# Designing a nanobody against a PemK/MazF family toxin

The starting design is a nanobody whose three binding loops, CDR1 to CDR3, all rest on the target, a type II toxin-antitoxin PemK/MazF family toxin from Streptomycetaceae. All structures and outcomes here come from computation, not measurement.

Target: MEGGAAPPGPGLRPQPGEIWWADVPYEDGPGSKDRPCLVLAVHRGAARVAKITSRYHDERPGVIPLPPGTVGDTHGRPSFLETDELREVRVRDFRRRVGAVDPLLWDQLRHL

Starting design: EVQLQASGGGFVQPGGSLRLSCAASGYKGIIIAMGWFRQAPGKEREFVSAIRAIGGSETYYADSVKGRFTISRDNSKNTVYLQMNSLRAEDTATYYCAPSRHYKGPYDESKYDYWGQGTQVTVSS

Computed backbone of the complex, before any changes:
């Protein structure tokens, strides 16, 4: 690891089925925003993710509600997974691991 | 490519019961809900019931069927069932099942993508 030693720990790299906060690029321009996302696949240097949002947009197909607590403390607010609008995020842009998505839900999602 | 096989219809006396089933195959993408709609001759297609297919298993019913119809799904299959009890003459219709890729609007048929041929339910004395 460049810049000095870091302690070993879980979530050093994103893995399929995990929920992370990451800098997710904007759709229509330069820049990025720190957002929760579900890691779907990991390639060299990057991962394909599905963005997680607190708002449901009924004009969009493929928006799935997540079990309470999936993104951590949201004060009981619902979270939604956007399965039709995937993003590529560099591995270096993953900031912190939240946990893993519910295993039964992951079985329905893992082939996206 | 996508096929919706609705079955279990038939002739039944008032007060009787039927169980409809709907199997989906060839569907691409994630099915979020499955819905049942019905259409009698000369009438508009109307919502009957829907069930969440991913995440949870929340159920929805038209007021006219609440307490008489029960929707369920088989977790091991892409199959949904509609148990219809206390059937009435006004339940006579062709019953259609359809998948939805939308989380909200379970009563809104514009949220459902593909439709099969349906199955006929006839309730007569």

Numbering is sequential along each chain, and residues are the nanobody's unless marked as the target's.

CDR1's I30 and I32 and CDR2's I54 gather around target strand residue I64, with I54 also reaching the target's helix at L105, Q108 and L109. In CDR3, R101 through K104 follow the target loop from Y56 to G62, and R101 forms a salt bridge with target D84. Each step modifies the baseline, the best design so far.

## Step 1. What does I54N do?

Predicted binding is much weaker, and no reliable pose remains. I54 lies against target I64, L105, Q108 and L109, a largely hydrophobic patch. Asparagine is similar in size but polar, so burying it here is probably costly.

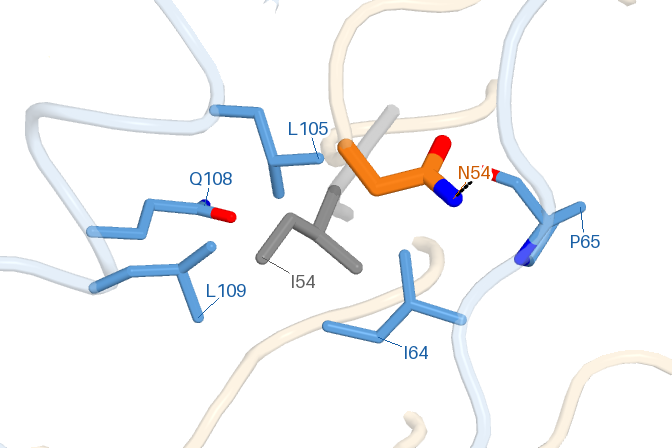
I54N beside target I64, L105, Q108 and L109, with the old side chain gray, the new one orange and target residues blue. Only one of the repeated predictions is pictured each time, with dashes for its possible hydrogen bonds; the discussion ignores those that don't recur across predictions.

## Step 2. How does I30R/I54K/Y103V/K104L fare?

The calculation strongly disfavors it and cannot place the nanobody with confidence. Positive charges replace the isoleucines that touch target I64, while Y103 loses the ring that meets target Y56, P65 and F80. Either could hurt, but the effects cannot be separated.

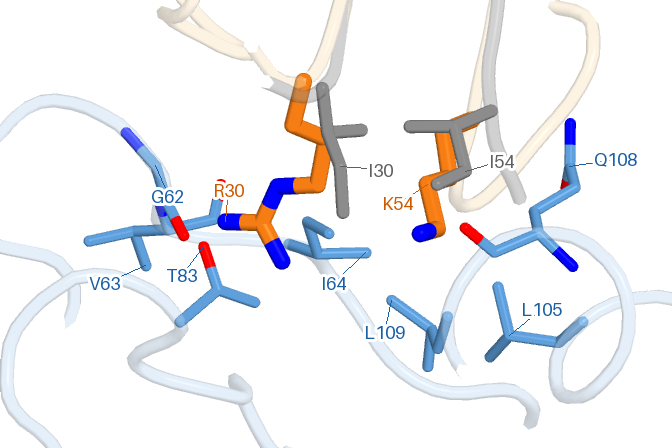
I30R and I54K, overlaid on the earlier pose, near target I64, T83 and L109.

## Step 3. What follows from I54S/Y103L?

The design ranks far worse, with an uncertain pose. Serine is too small to cover I54's patch, and leucine lacks tyrosine's flat face for target Y56 and P65. Both plausibly cost packing.

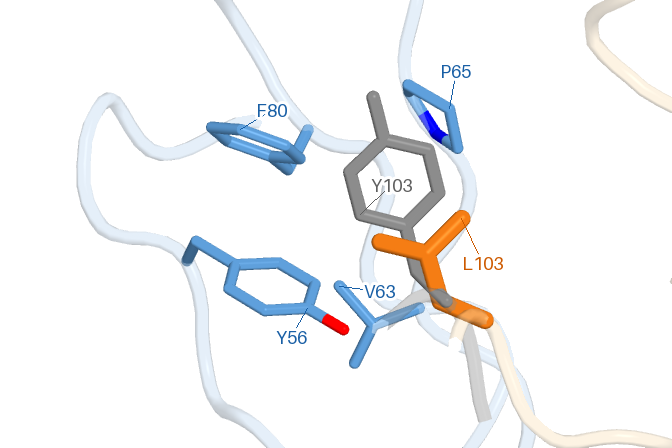
Y103L with target Y56, P65 and F80.

## Step 4. What about I30S/I32G/I54V/K104V?

The modelled interface deteriorates sharply, leaving no dependable pose. The isoleucines around target I64 all shrink, as does the lysine alongside target Y56. Together they probably leave too little buried surface.

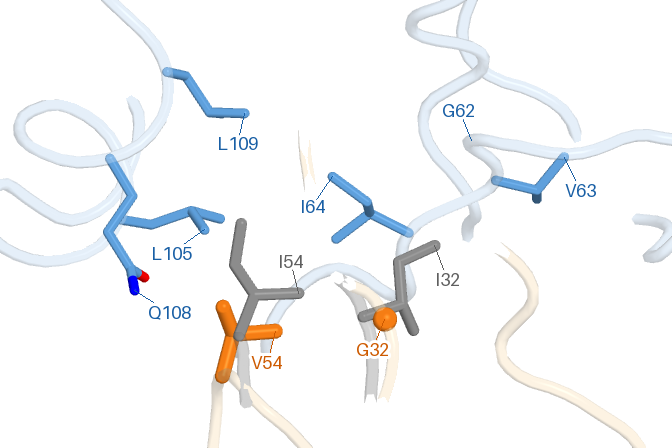
I54V and I32G, overlaid on the earlier pose, near target G62, I64 and L105.

## Step 5. What happens with K111Y?

This substitution is predicted to be very harmful, and confidence in the pose is lost. CDR3's K111 donates a hydrogen bond to the backbone of target D58. A rigid, neutral ring may be unable to replace a flexible amine beside that acidic residue.

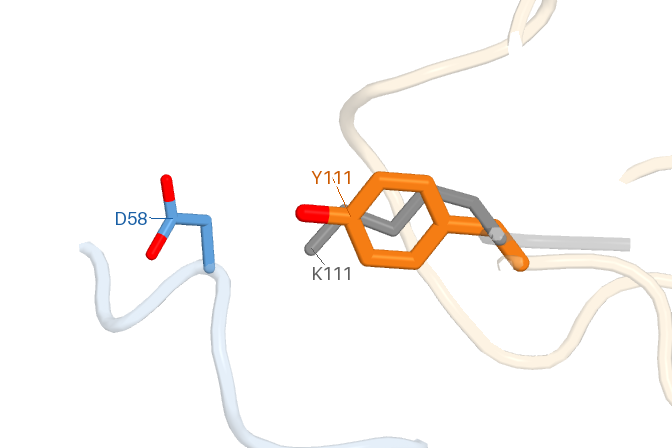
K111Y next to target D58.

## Step 6. How does I30Y/I32M/R101I/H102S compare?

It ranks far below the baseline and finds no convincing pose. R101I removes the charge that pairs with target D84, and H102S removes a ring from target P61. CDR1's contacts with target I64 change too, so the cause is unresolved.

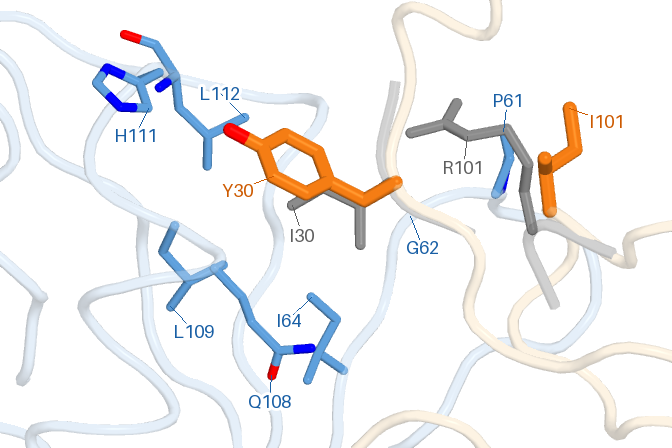
I30Y and R101I, overlaid on the earlier pose, near target P61, G62, I64 and L112.

## Step 7. What does I54Y do?

Predicted binding is far weaker, with no trustworthy pose. Tyrosine may be too bulky for the space between target I64 and the helix. Taken with step 1, this suggests that both shape and hydrophobicity matter here.

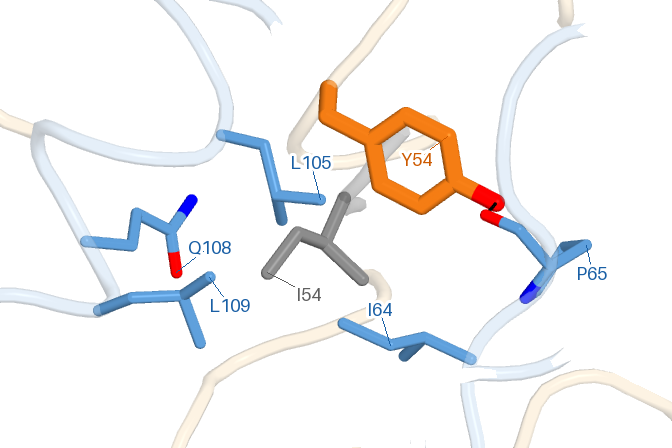
I54Y among target I64, L105, Q108 and L109.

## Step 8. What comes of I30W/I32L/R101L/K111R?

The combination is heavily disfavored by the calculation, and its placement is unreliable. CDR1 stays hydrophobic but changes shape against target I64, and leucine cannot keep R101's salt bridge. K111R preserves charge, though its own effect is hidden among the others.

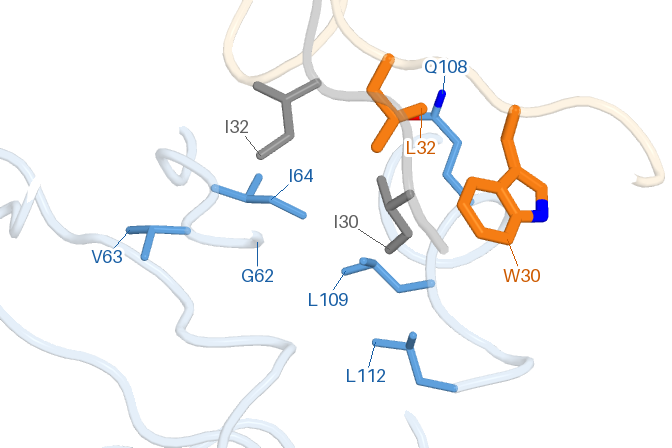
I30W and I32L, overlaid on the earlier pose, near target G62, I64 and L112.

## Step 9. How does I30V/I54F/G55A/R101L fare?

The modelled interface deteriorates greatly, and no pose is well supported. Phenylalanine may crowd I54's site, and the charge facing target D84 is gone again. G55 only grazes target L105 and Q108, and neither its substitution nor I30V can be judged separately.

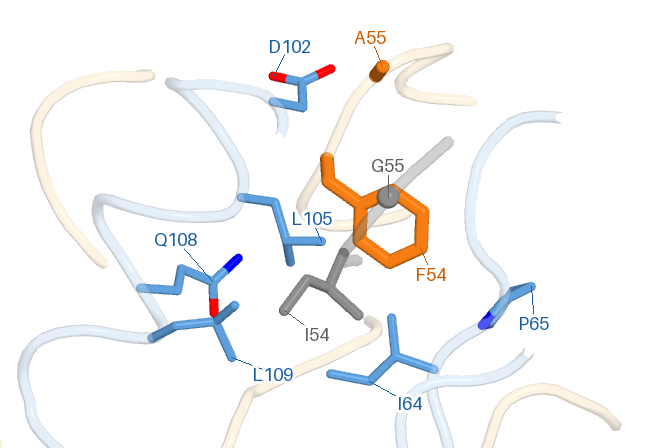
I54F and G55A with target I64, L105 and Q108.

## Step 10. What about I30F/I54Y?

The pair ranks much worse, without a settled pose. I54Y already does this alone, so we learn only that a ring at position 30, where isoleucine meets target I64 and L112, does not compensate.

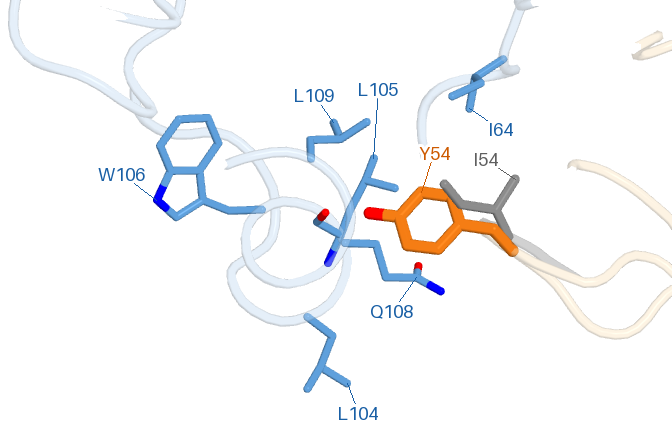
I54Y, overlaid on the earlier pose, near target I64, L105 and L109.

## Step 11. What follows from I30L/I54V/H102P/Y103L?

Predicted binding is much weaker, and the pose is doubtful. Proline restricts the CDR3 backbone and cannot supply H102's hydrogen bond to the backbone of target D58. Y103's ring also goes, which leaves the milder isoleucine swaps hard to assess.

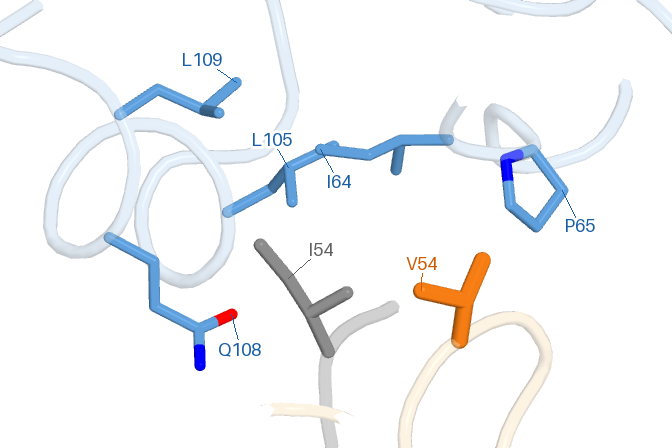
I54V, overlaid on the earlier pose, near target I64, L105 and L109.

## Step 12. What happens with K104R?

The substitution is predicted to be helpful and joins the baseline. Like lysine, arginine packs against target Y56 and hydrogen-bonds to it through its own backbone. Its flat guanidinium group may suit the aromatic ring better, but the unchanged contacts do not establish that.

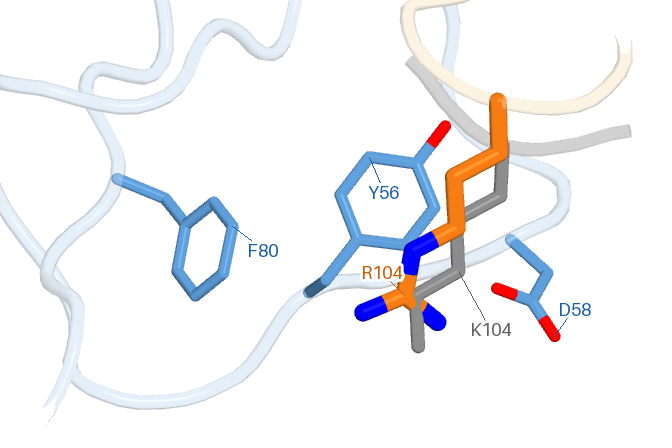
K104R with target Y56, D58 and F80.

## Step 13. How does I32V/Y103I compare?

The calculation strongly disfavors it and yields no credible pose. I32V trims a side chain touching target G62 and I64, while Y103I takes the ring away from target Y56 and P65. Every aliphatic replacement of Y103 so far accompanies a large loss, though always alongside other substitutions.

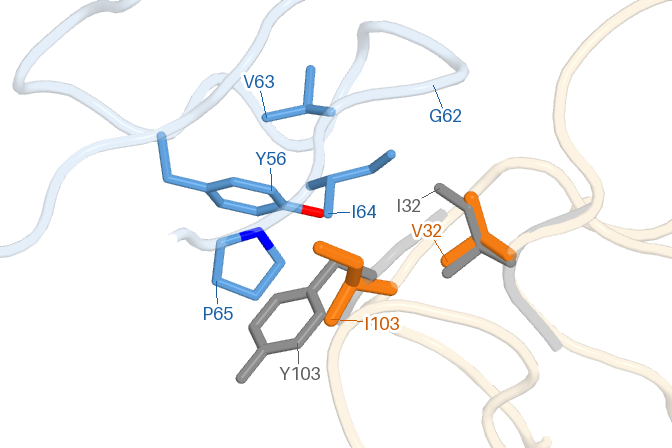
Y103I and I32V with target Y56, G62, I64 and P65.

## Step 14. What does G29K/A53T do?

The modelled interface improves, and both substitutions are carried forward. In CDR1, G29 has no steady contact, whereas K29 rests against target D84, where a positive charge may be welcome. In CDR2, T53 keeps alanine's backbone hydrogen bond to target Q108. Either could account for the gain.

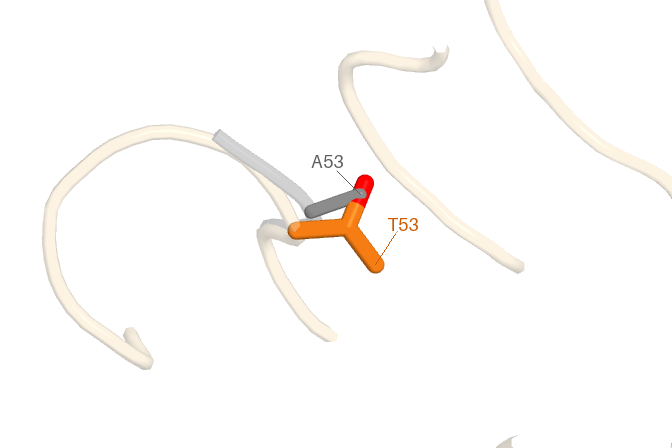
A53T, with no target residue close enough to be drawn.

## Step 15. What comes of I32W/K111H?

The design ranks far worse and has no reliable placement. Tryptophan may overfill the space by target G62 and I64. In this baseline K111 forms a salt bridge with target D58, which the shorter, mostly neutral histidine is unlikely to keep.

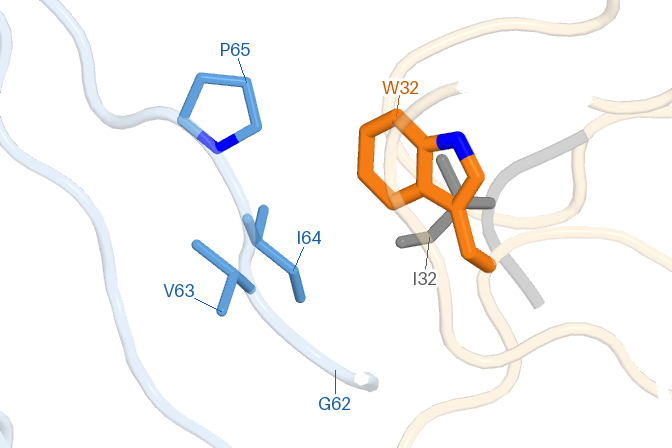
I32W near target G62, V63, I64 and P65.

## Step 16. How does I32S/G55V/H102Y/D113A fare?

Predicted binding is stronger, making this the new baseline. V55 trades glycine's backbone hydrogen bond to target Q108 for packing against target I64, P65 and L105. Y102 keeps histidine's contact with target P61 and adds target R60. S32 only brushes target I64, and position 113 in CDR3 has no steady contact before or after.

Elsewhere, K28 gains a backbone hydrogen bond to target H111, while K29 leaves target D84. The added packing at 55 and 102 plausibly outweighs the losses, but no single substitution can take the credit.

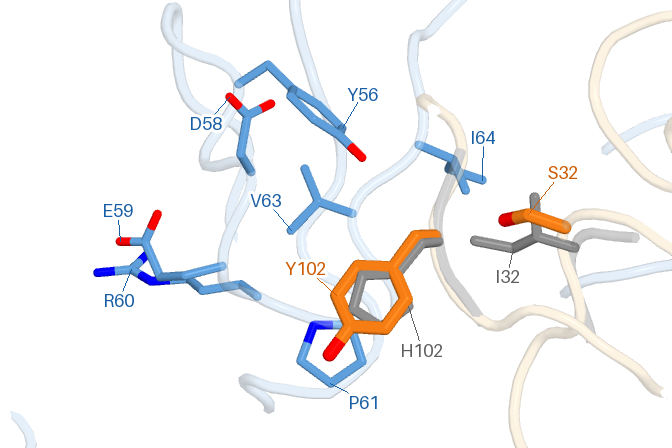
H102Y and I32S with target R60, P61 and I64.

## Step 17. What about Y102M?

It is predicted to be very harmful. Methionine makes no steady contact where tyrosine lies on target R60 and P61, and the pose shifts. S32 gains hydrogen bonds to the backbone of target P61 and packs on target I64. However, K28 and T53 lose their bonds to target H111 and Q108, and I54 leaves target L105. The ring seems to help hold the whole nanobody in position.

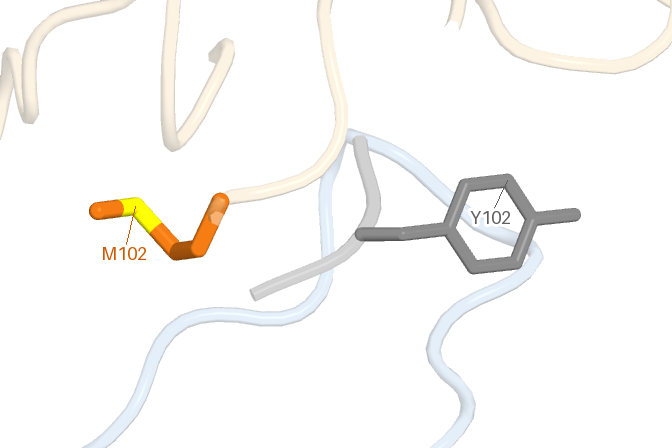
Y102M, with the old binder overlaid on the new pose and no target residue close enough to be drawn.

## Step 18. What follows from S32I/V55G/Y102H/R104K?

These reversions rank worse. I32 again packs on target G62 and I64, G55 bonds to target Q108, and K111 regains its salt bridge with target D58. Position 104 keeps its contacts with target Y56. The extra packing of V55 and Y102 disappears, along with K28's bond to target H111, and the restored contacts apparently do not make up for it.

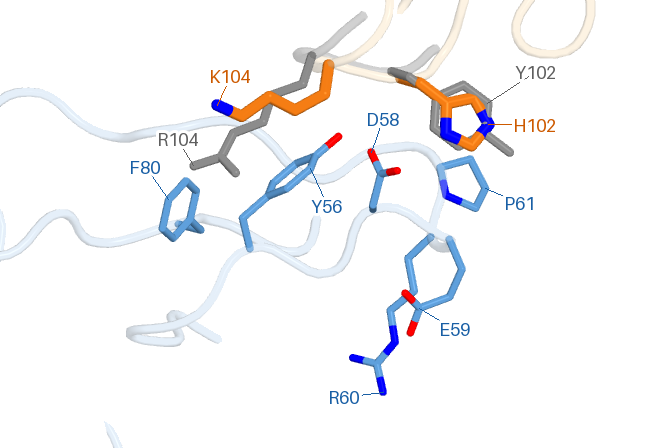
Y102H and R104K with target Y56, R60 and P61.

## Step 19. What happens with I54L/Y102F?

The modelled interface deteriorates severely, with no dependable pose. Leucine moves the side-chain branch facing target I64, L105 and Q108, and phenylalanine drops the hydroxyl from the ring by target R60 and P61. The old contacts do not explain so large a loss from such conservative changes, nor show which matters.

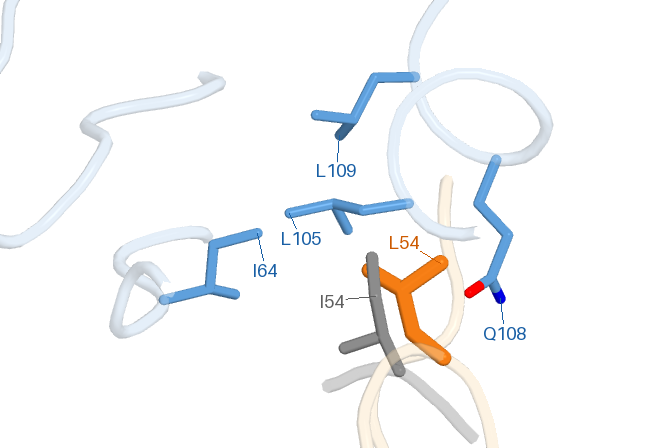
I54L, overlaid on the earlier pose, near target I64, L105, Q108 and L109.

## The final design

The best design comes from step 16 and carries G29K/I32S/A53T/G55V/H102Y/K104R/D113A. It ranks far better than the start, with a confidently predicted interface.

Final sequence: EVQLQASGGGFVQPGGSLRLSCAASGYKKIISAMGWFRQAPGKEREFVSAIRTIVGSETYYADSVKGRFTISRDNSKNTVYLQMNSLRAEDTATYYCAPSRYYRGPYDESKYAYWGQGTQVTVSS

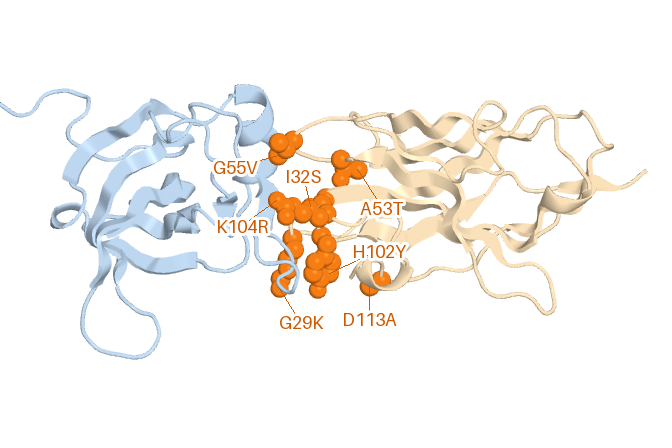
The final complex, with the target pale blue, the binder pale orange and side chains that differ from the start as orange spheres.

## What this target wants from a binder

Around target I64 and the helix, the predictions favor branched hydrophobic side chains. I54 is best left alone, since polar asparagine and bulky tyrosine are each strongly disfavored. V55 extends this patch to target P65, and I30 ends up against target T83, L109 and L112. Position 32 can be small, at least alongside V55 and Y102. Backbone hydrogen bonds from K28 and T53 to target H111 and Q108 complete this side.

Along the target's Y56 to G62 loop, the predictions favor rings flanked by arginines. R101 pairs with target D84 and bonds backbone to backbone with target G62. Y102 covers target R60 and P61, Y103 meets target Y56 and P65, and R104 is preferred over lysine beside target Y56.

The calculations argue against methionine at 102 and, in the starting design, tyrosine at 111. Removing R101's charge or Y103's ring also looks risky, though that evidence comes only from combined substitutions.